Researcher: The target is clathrin coat assembly protein ap19 from Vairimorpha: MINKLLVFTENKETRIVRTYADTYTDDEIKEIILLEKDSNIIGDIIFKKFDDIYFCLVVKNENELYALGLINTLVETLNYKFPNLTDINFVYQFKEIYDIIDSMFVGGYVIQ

The starting binder is a nanobody, numbered sequentially rather than by an antibody scheme: EVQLQESGGGLVQAGGSLRLSCAASGRTSSIRSMGWFRQAPGKEREFVAEINWRDGSTYYADSVKGRFTISRDNAKNTVYLQMNSLKPEDTAVYYCAANASGKKRTLYWGQGTQVTVSS

Predicted starting complex, target first:
């Protein structure tokens, strides 16, 4: 089960957030990730950096490798929709990006 | 530190089968789960399968469900990916991954093994 999806910039600016269950705050996640930038998994926090943007999933239970795969799938889907995906897309096309995210996750459950 | 070594890749005709192996060494008592990803050129690594090290529960990507089976050796430290009914779309470099408890680094990758499915 996914508790939270967070997308944020190296400068700590939140771009996308969906909270499906009670968990870490945005600022807590950013602090944890930015201290261990070379990792992809810290406890229940799964993340990956693409250019200057961090994609993060907070999970419940033991699906960490699957969650990392979901991040890769999301990025690939966004790159297909927005060729040469950059921060500009998150700033100006965030509605379309939320629509894509909401097609993948409902209430913290992954839609097949 | 955990080291992963894949084997079993190769060339196979569509409809055929292959079995991949991944042997883990080093600090293997810290392993929480192991799995397989695959990567075609120009794409991100795609999740294939995961096995929980403690209870043996498995999880599969929809694209391989019913065709691929992940399993582990009873002697520990080795996982397998049995790939049946292979399709040209399964062509990729297959990477073993381990999620291990650690102070800093928790994710480990093998070097990859090529699987090529010809029509």
């Amino acid at each position: 089960m996914i508790n939270k999806l967070l997308v944020f910039t190296e400068n700590k600016e939140t771009r996308i957030v969906r909270t499906y269950a009670d968990t870490y705050t945005d600022d807590e996640i950013k602090e944890i990730i930015l201290l261990e930038k070379d990792s992809n998994i810290i406890g229940d926090i799964i993340f990956k950096k693409f250019d200057d943007i961090y994609f993060c999933l907070v999970v419940k239970n033991e699906n960490e490798l699957y969650a990392l795969g979901l991040i890769n799938t999301l990025v690939e889907t966004l790159n297909y929709k927005f060729p040469n995906l950059t921060d500009i897309n998150f700033v100006y096309q965030f509605k379309e990006i939320y629509d894509i995210i909401d097609s993948m996750f409902v209430g913290g459950y992954v839609i097949q | 530190e955990v080291q992963l070594q894949e084997s079993g890749g190769g060339l196979v005709q569509a409809g055929g089968s292959l079995r991949l192996s991944c042997a883990a060494s080093g600090r293997t008592s810290s392993i929480r789960s192991m799995g397989w990803f695959r990567q075609a050129p120009g794409k991100e690594r795609e999740f294939v399968a995961e096995i929980n090290w403690r209870d043996g529960s498995t999880y599969y990507a929809d694209s391989v469900k019913g065709r691929f089976t992940i399993s582990r050796d009873n002697a520990k430290n080795t996982v397998y990916l049995q790939m049946n009914s292979l399709k040209p779309e399964d062509t990729a470099v297959y990477y073993c991954a381990a999620n291990a408890s650690g102070k800093k680094r928790t994710l480990y990758w093998g070097q990859g093994t090529q699987v090529t499915v010809s029509s």

Where does it sit?

Modeller: On the target's helical residues E64, L65, Y66, L68, G69, N72 and E76, with N40, I41, K48 and N63 alongside. Binder framework residues F37 and F47 pack against L65 and its neighbours, while K43, E44 and R45 meet the target's E76, K48 and N72. All structures and outcomes here are computed predictions, untested by experiment.

Researcher: The first round is R54I+Y59M+N99D+L107F. In CDR2, R54 and Y59 have no steady contacts. In CDR3, N99 hydrogen-bonds to target E64 and touches I41 and L65, while L107 lies against target N40 and L68.

Modeller: Predicted affinity falls sharply. No reliable pose emerges, and with four substitutions at once, the cause is unresolved.

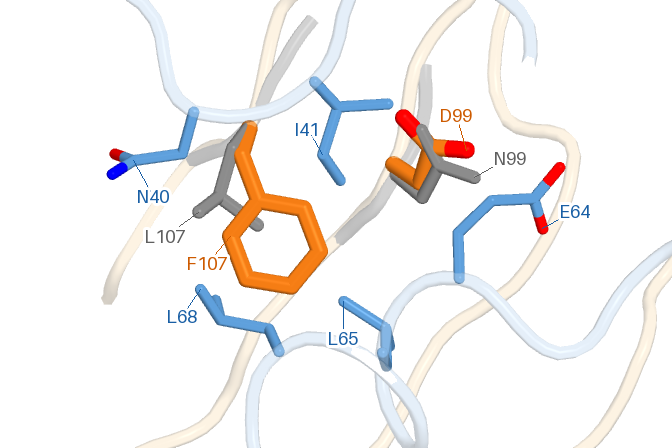
L107F and N99D overlaid on the earlier pose near target N40, E64 and L68, with old side chains gray, new ones orange and target residues blue. Only one of the repeated predictions is pictured each time, with dashes for its possible hydrogen bonds; some don't hold up in repeat predictions, and the text doesn't count them.

Researcher: What about R32K+R54T+Y59F+L107W? R32, in CDR1, forms a salt bridge with target E64.

Modeller: This is a far poorer predicted binder than the start, with no trustworthy pose. Lysine keeps the charge, but tryptophan might crowd the space leucine fills.

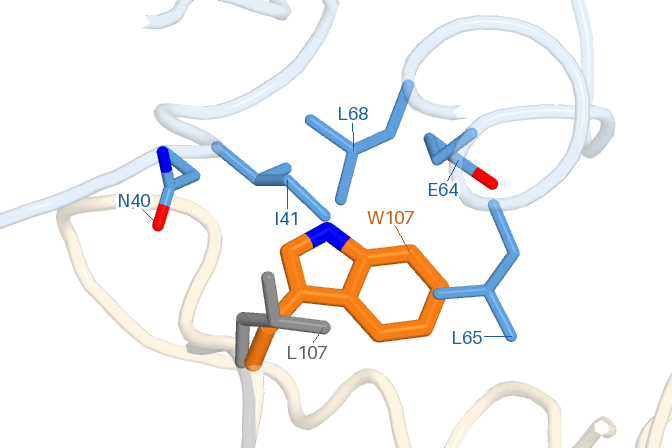
L107W overlaid on the earlier pose, near target N40, I41 and L68.

Researcher: Take E50K+Y59E+T106S+L107V. CDR2's E50 touches target N63 and L65 and hydrogen-bonds to Y66's backbone, close to the like-charged E64. CDR3's T106 hydrogen-bonds to target I41's backbone.

Modeller: Predicted binding is greatly reduced, and the placement is uncertain. Lysine at 50 could relieve charge repulsion but cannot accept a hydrogen bond, which may matter more.

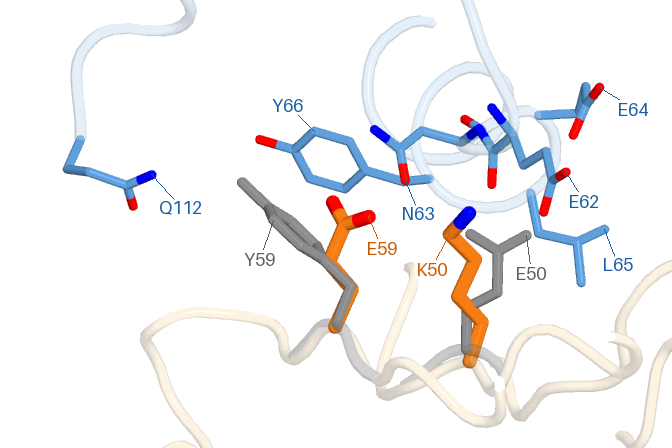
E50K and Y59E overlaid on the earlier pose, near target N63, E64 and Y66.

Researcher: And N99D alone, changing the amide that bonds to target E64?

Modeller: It is predicted to be very harmful, leaving no dependable pose. Aspartate is about the same size, but probably trades a hydrogen-bond donor for a negative charge facing E64. That alone could account for the first round.

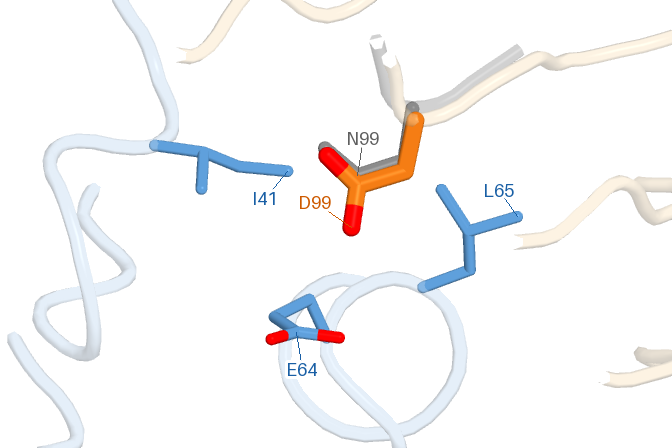
N99D beside target I41, E64 and L65.

Researcher: How about G35I+E50M+T106N+L107F? G35, in CDR1, just grazes target L65.

Modeller: The set is predicted to impair binding severely, and the complex is poorly defined. Added bulk at 35 and loss of E50's hydrogen bond are both plausible causes.

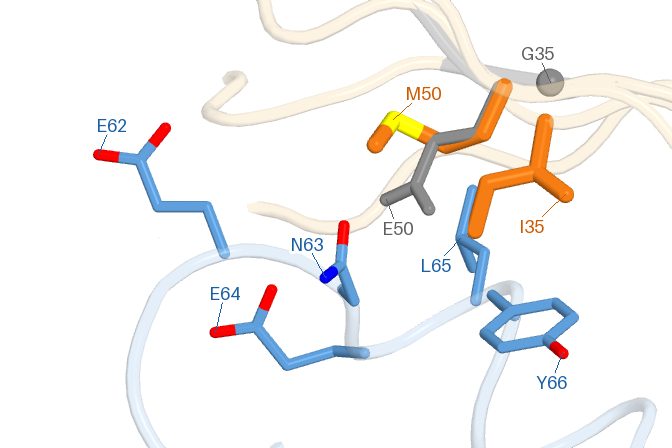
E50M and G35I overlaid on the earlier pose, near target N63, L65 and Y66.

Researcher: Consider R32G+Y59N+A97I+T106I. A97, at the base of CDR3, rests on target L65.

Modeller: Predicted affinity drops steeply, without a credible pose. Glycine cannot make R32's salt bridge, though the other substitutions may contribute.

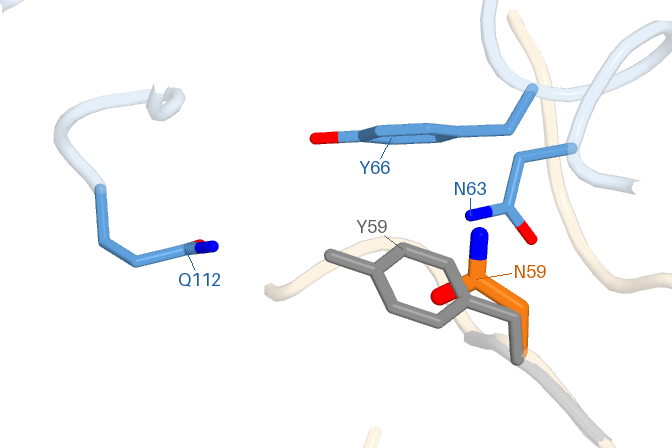
Y59N overlaid on the earlier pose, near target N63, Y66 and Q112.

Researcher: What does Y59L+K104R+T106R do? CDR3's K104 only brushes target E36 and S39; T106 has its bond to target I41.

Modeller: Predicted binding is improved, making this the running best. L59 now packs against target N63 and Y66. R106 lies on I41 in place of the hydrogen bond, and R104 merely skims S39. The added packing is a likely reason, though the credit cannot be divided.

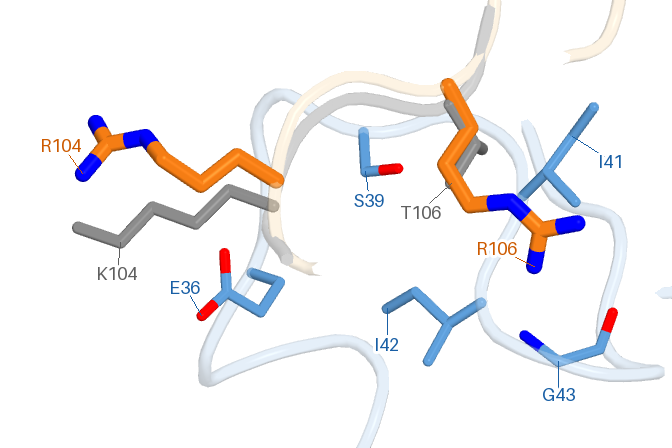
T106R and K104R near target E36, S39 and I41.

Researcher: From there, E50D+R106T+L107A? E50 bonds to the backbone of target L65 and Y66, R106 touches I41, and L107 contacts N40, I41 and L68.

Modeller: It is a poorer predicted binder than the running best. The nanobody shifts to a different pose, with D50 against target I88 and Y92, and A107 against Y92 and F94. Shortening three contacting side chains may undo the original fit.

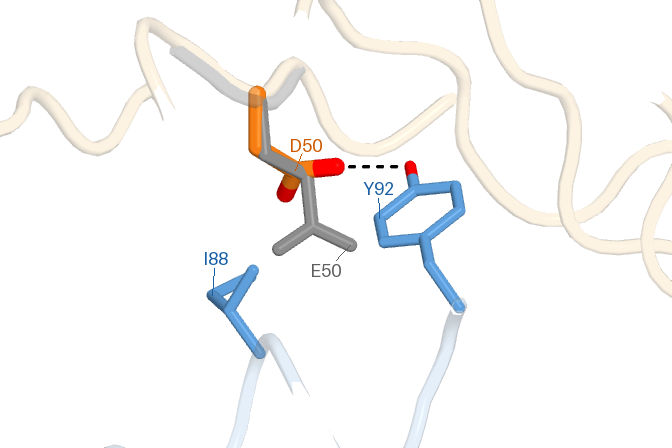
E50D near target I88 and Y92, with the old binder overlaid on the new pose.

Researcher: What about R32F, at the salt bridge to target E64?

Modeller: Predicted affinity falls a long way, and no convincing pose remains. An aromatic ring cannot pair with a carboxylate as arginine does, and its bulk may also fit badly.

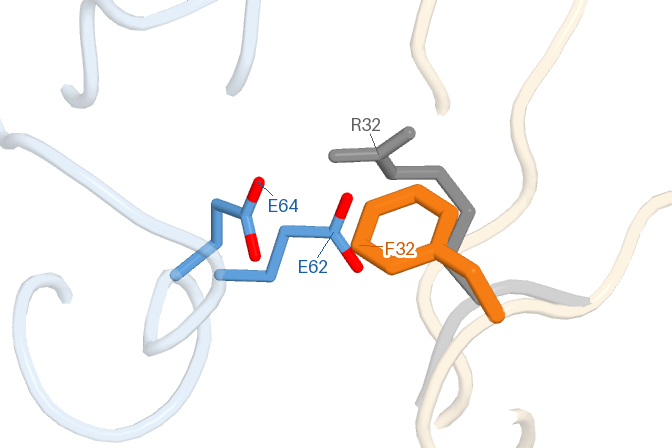
R32F overlaid on the earlier pose, near target E62 and E64.

Researcher: And L59N? The leucine packs against target N63 and Y66.

Modeller: Predicted binding is reduced. Asparagine keeps Y66 but loses N63. Elsewhere, binder N99 leaves target I41 and binder E44 gains target F50. A nonpolar side chain at 59 seems to cover this patch better than a small amide.

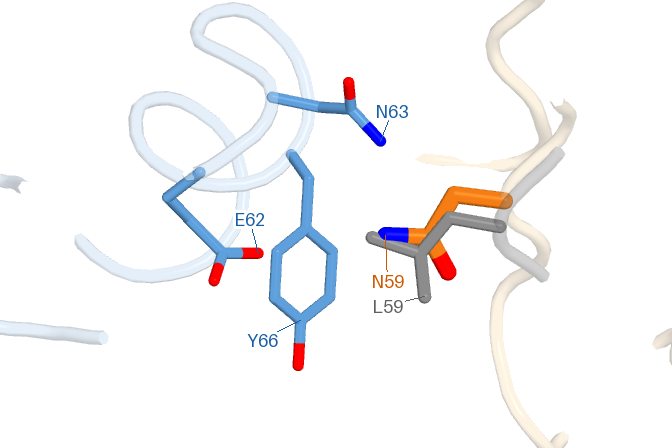
L59N beside target E62, N63 and Y66.

Researcher: Take S33Y+G35R+L59I+R106L. CDR1's S33, like G35, lightly touches target L65, while R106 rests on target I41.

Modeller: Together they are predicted to be very harmful, with no reliable placement. Two large side chains beside L65 could cause crowding, and 106 also loses its charge.

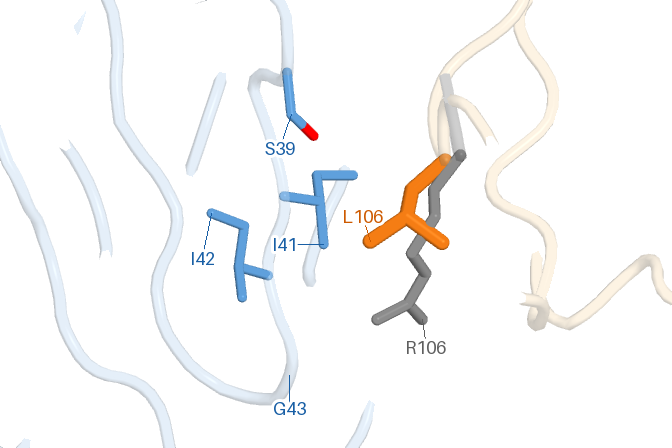
R106L overlaid on the earlier pose, near target S39, I41 and I42.

Researcher: How does G35T fare by itself, next to target L65?

Modeller: It is predicted to impair binding heavily, and the pose becomes uncertain. Even threonine may be too large here, or the nanobody's fold may need glycine. Either reading fits the earlier isoleucine and arginine variants.

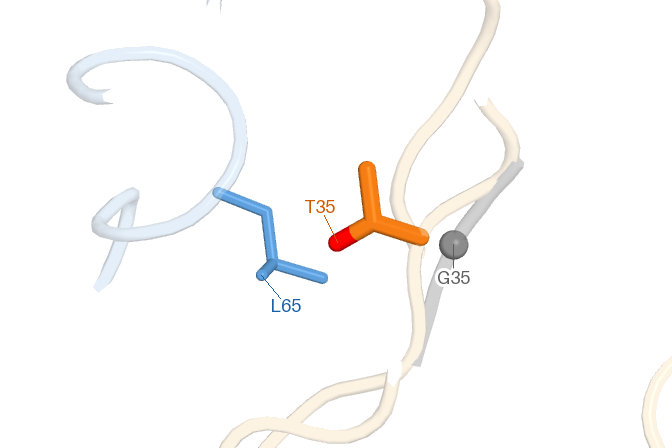
G35T overlaid on the earlier pose, beside target L65.

Researcher: What about R32S+R54Y+L107I? R32 pairs with target E64, R54 is free, and L107 touches target N40, I41 and L68.

Modeller: This is a much poorer predicted binder, lacking a dependable pose. Serine gives up the salt bridge, and isoleucine's branching near the backbone may fit poorly at 107.

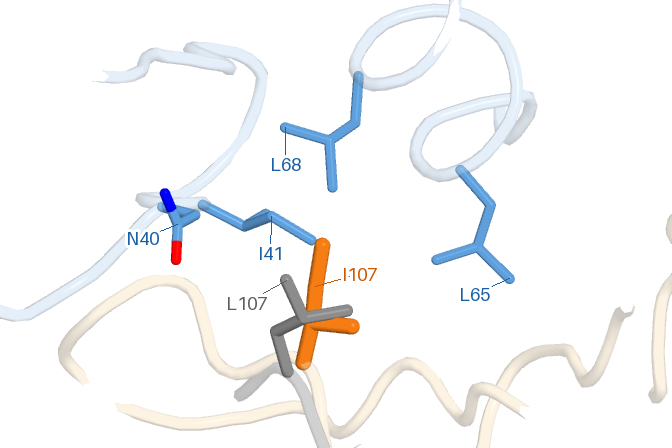
L107I overlaid on the earlier pose, near target N40, I41 and L68.

Researcher: And R32S+S33A+D55S? Besides R32's bridge, these involve S33's light touch on target L65 and CDR2's D55, which has no steady partner.

Modeller: Predicted affinity falls, though less steeply. S32 makes no lasting contact, and A33 still grazes L65. Binder R105 takes over pairing with target E64 and reaches S39 and I41, while binder N99 loses L65 and R106 loses I41. The substitute bridge may partly compensate.

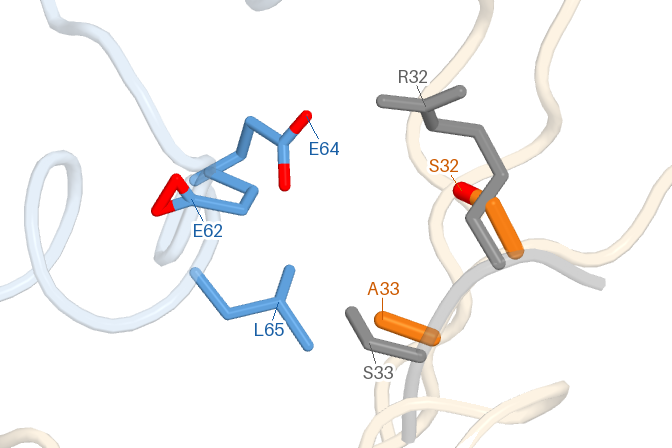
R32S and S33A near target E62, E64 and L65.

Researcher: Consider R54H+L59Q+N99H+R106P. L59 covers target N63 and Y66, N99 bonds to target E64, and R106 touches target I41.

Modeller: Predicted binding is greatly reduced, with no trustworthy pose. Three contacting residues change together, and proline may also distort CDR3.

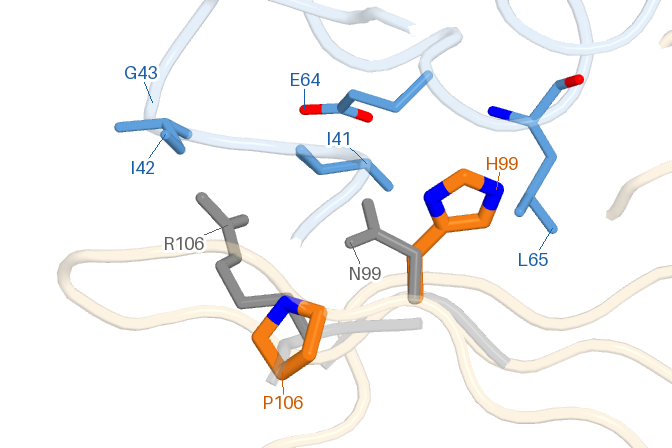
N99H and R106P overlaid on the earlier pose, near target I41, E64 and L65.

Researcher: What does R54Q do, where arginine has no steady target contact?

Modeller: Predicted binding is essentially unchanged, and the running best stays. Glutamine finds no partner either, so the charge here appears dispensable.

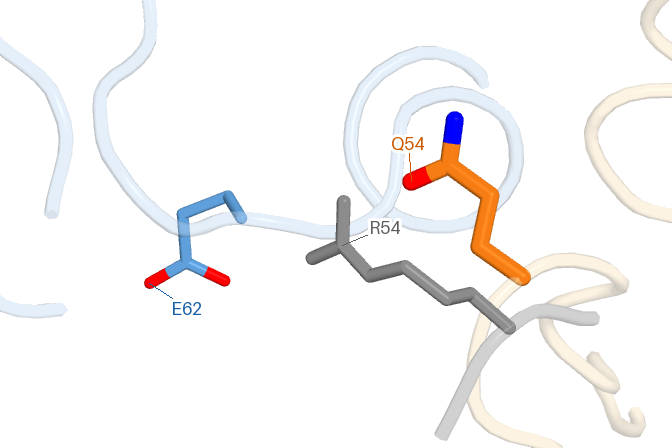
R54Q with target E62.

Researcher: How about R32K+R54V+L59I+A97V? R32 bridges to target E64, R54 is free, L59 touches target N63 and Y66, and A97 touches target L65.

Modeller: Predicted affinity rises, and this becomes the running best. K32, I59 and V97 keep those partners, while V54 has none. Binder E44 trades packing on target N72 for a backbone hydrogen bond to E76, and binder K43 loses a salt bridge with E76. Binder E50 also moves clear of target E64's charge. That relief, or snugger packing by valine on L65, could explain the gain, but no substitution is isolated.

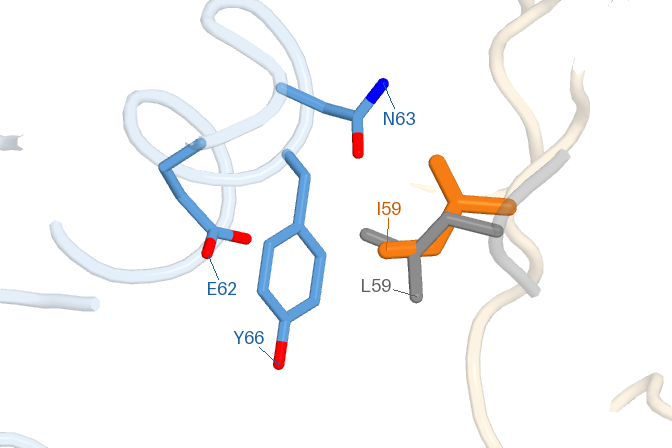
L59I beside target E62, N63 and Y66.

Researcher: And A100I? This CDR3 alanine has no steady target contact.

Modeller: It is predicted to be helpful and joins the running best. Isoleucine makes no steady contact either, and binder E44 loses its packing on target E76. The contacts do not explain the gain; an effect on loop shape is only a guess.

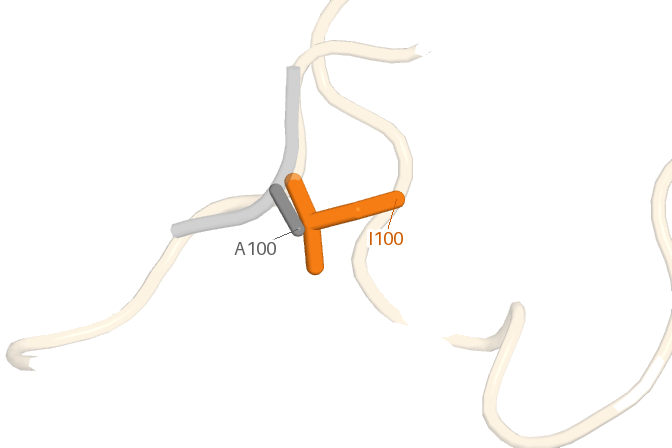
A100I, with no target residue close enough to be drawn.

Researcher: What about R106L? In the running best, R106 packs on target I41 and also forms a salt bridge with E64.

Modeller: Predicted affinity falls sharply. L106 loses both contacts and only brushes target D38. Binder F37 also loses target L68, and binder E44 loses F50 and V75. Arginine probably suits this spot because its long stem can lie on I41 while its charged tip reaches E64.

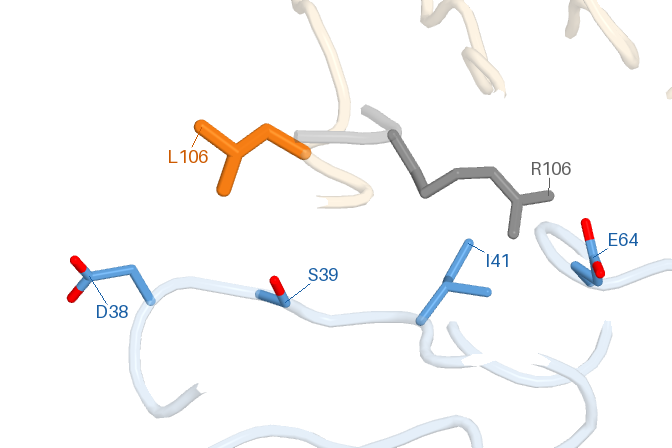
R106L near target D38, S39, I41 and E64.

Researcher: Which design is best overall?

Modeller: The one carrying R32K+R54V+Y59I+A97V+A100I+K104R+T106R, a far better predicted binder than the start, with a confidently modelled interface: EVQLQESGGGLVQAGGSLRLSCAASGRTSSIKSMGWFRQAPGKEREFVAEINWVDGSTIYADSVKGRFTISRDNAKNTVYLQMNSLKPEDTAVYYCVANISGKRRRLYWGQGTQVTVSS

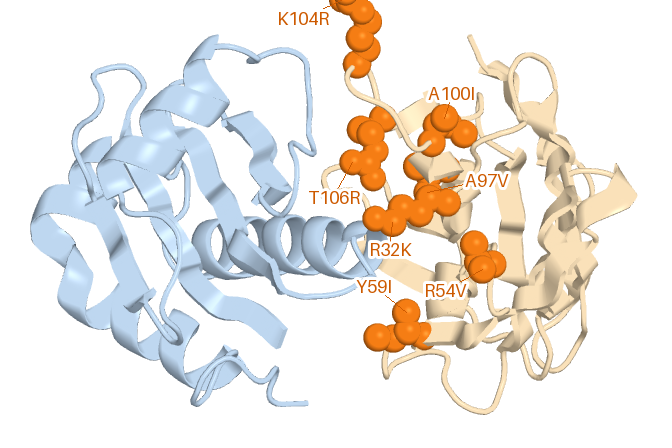
The whole final complex, with the target pale blue, the binder pale orange and side chains that differ from the start as orange spheres.

Researcher: So what does this target want from a binder?

Modeller: The predictions favor positive charge and hydrogen-bond donors around target E64: lysine or arginine at binder position 32, arginine at 106 and asparagine at 99. They also favor close packing around target L65, supplied by binder F37, F47 and V97, with glycine kept at 35. Leucine or isoleucine at 59 suits target N63 and Y66, and isoleucine at 100 helps for reasons the contacts leave open.

Binder E50 bonds to the target backbone at L65 and Y66, and binder L107 covers target N40 and I41. Both look worth keeping, although they change only in combinations. Binder residues 43 to 45, never varied, hold the edge at target N72 and E76, while position 54 appears tolerant.

The predictions argue against an acid at 99, a side chain at 35, a small polar residue at 59, and exchanging the positive charge at 32 or 106 for a hydrophobic group.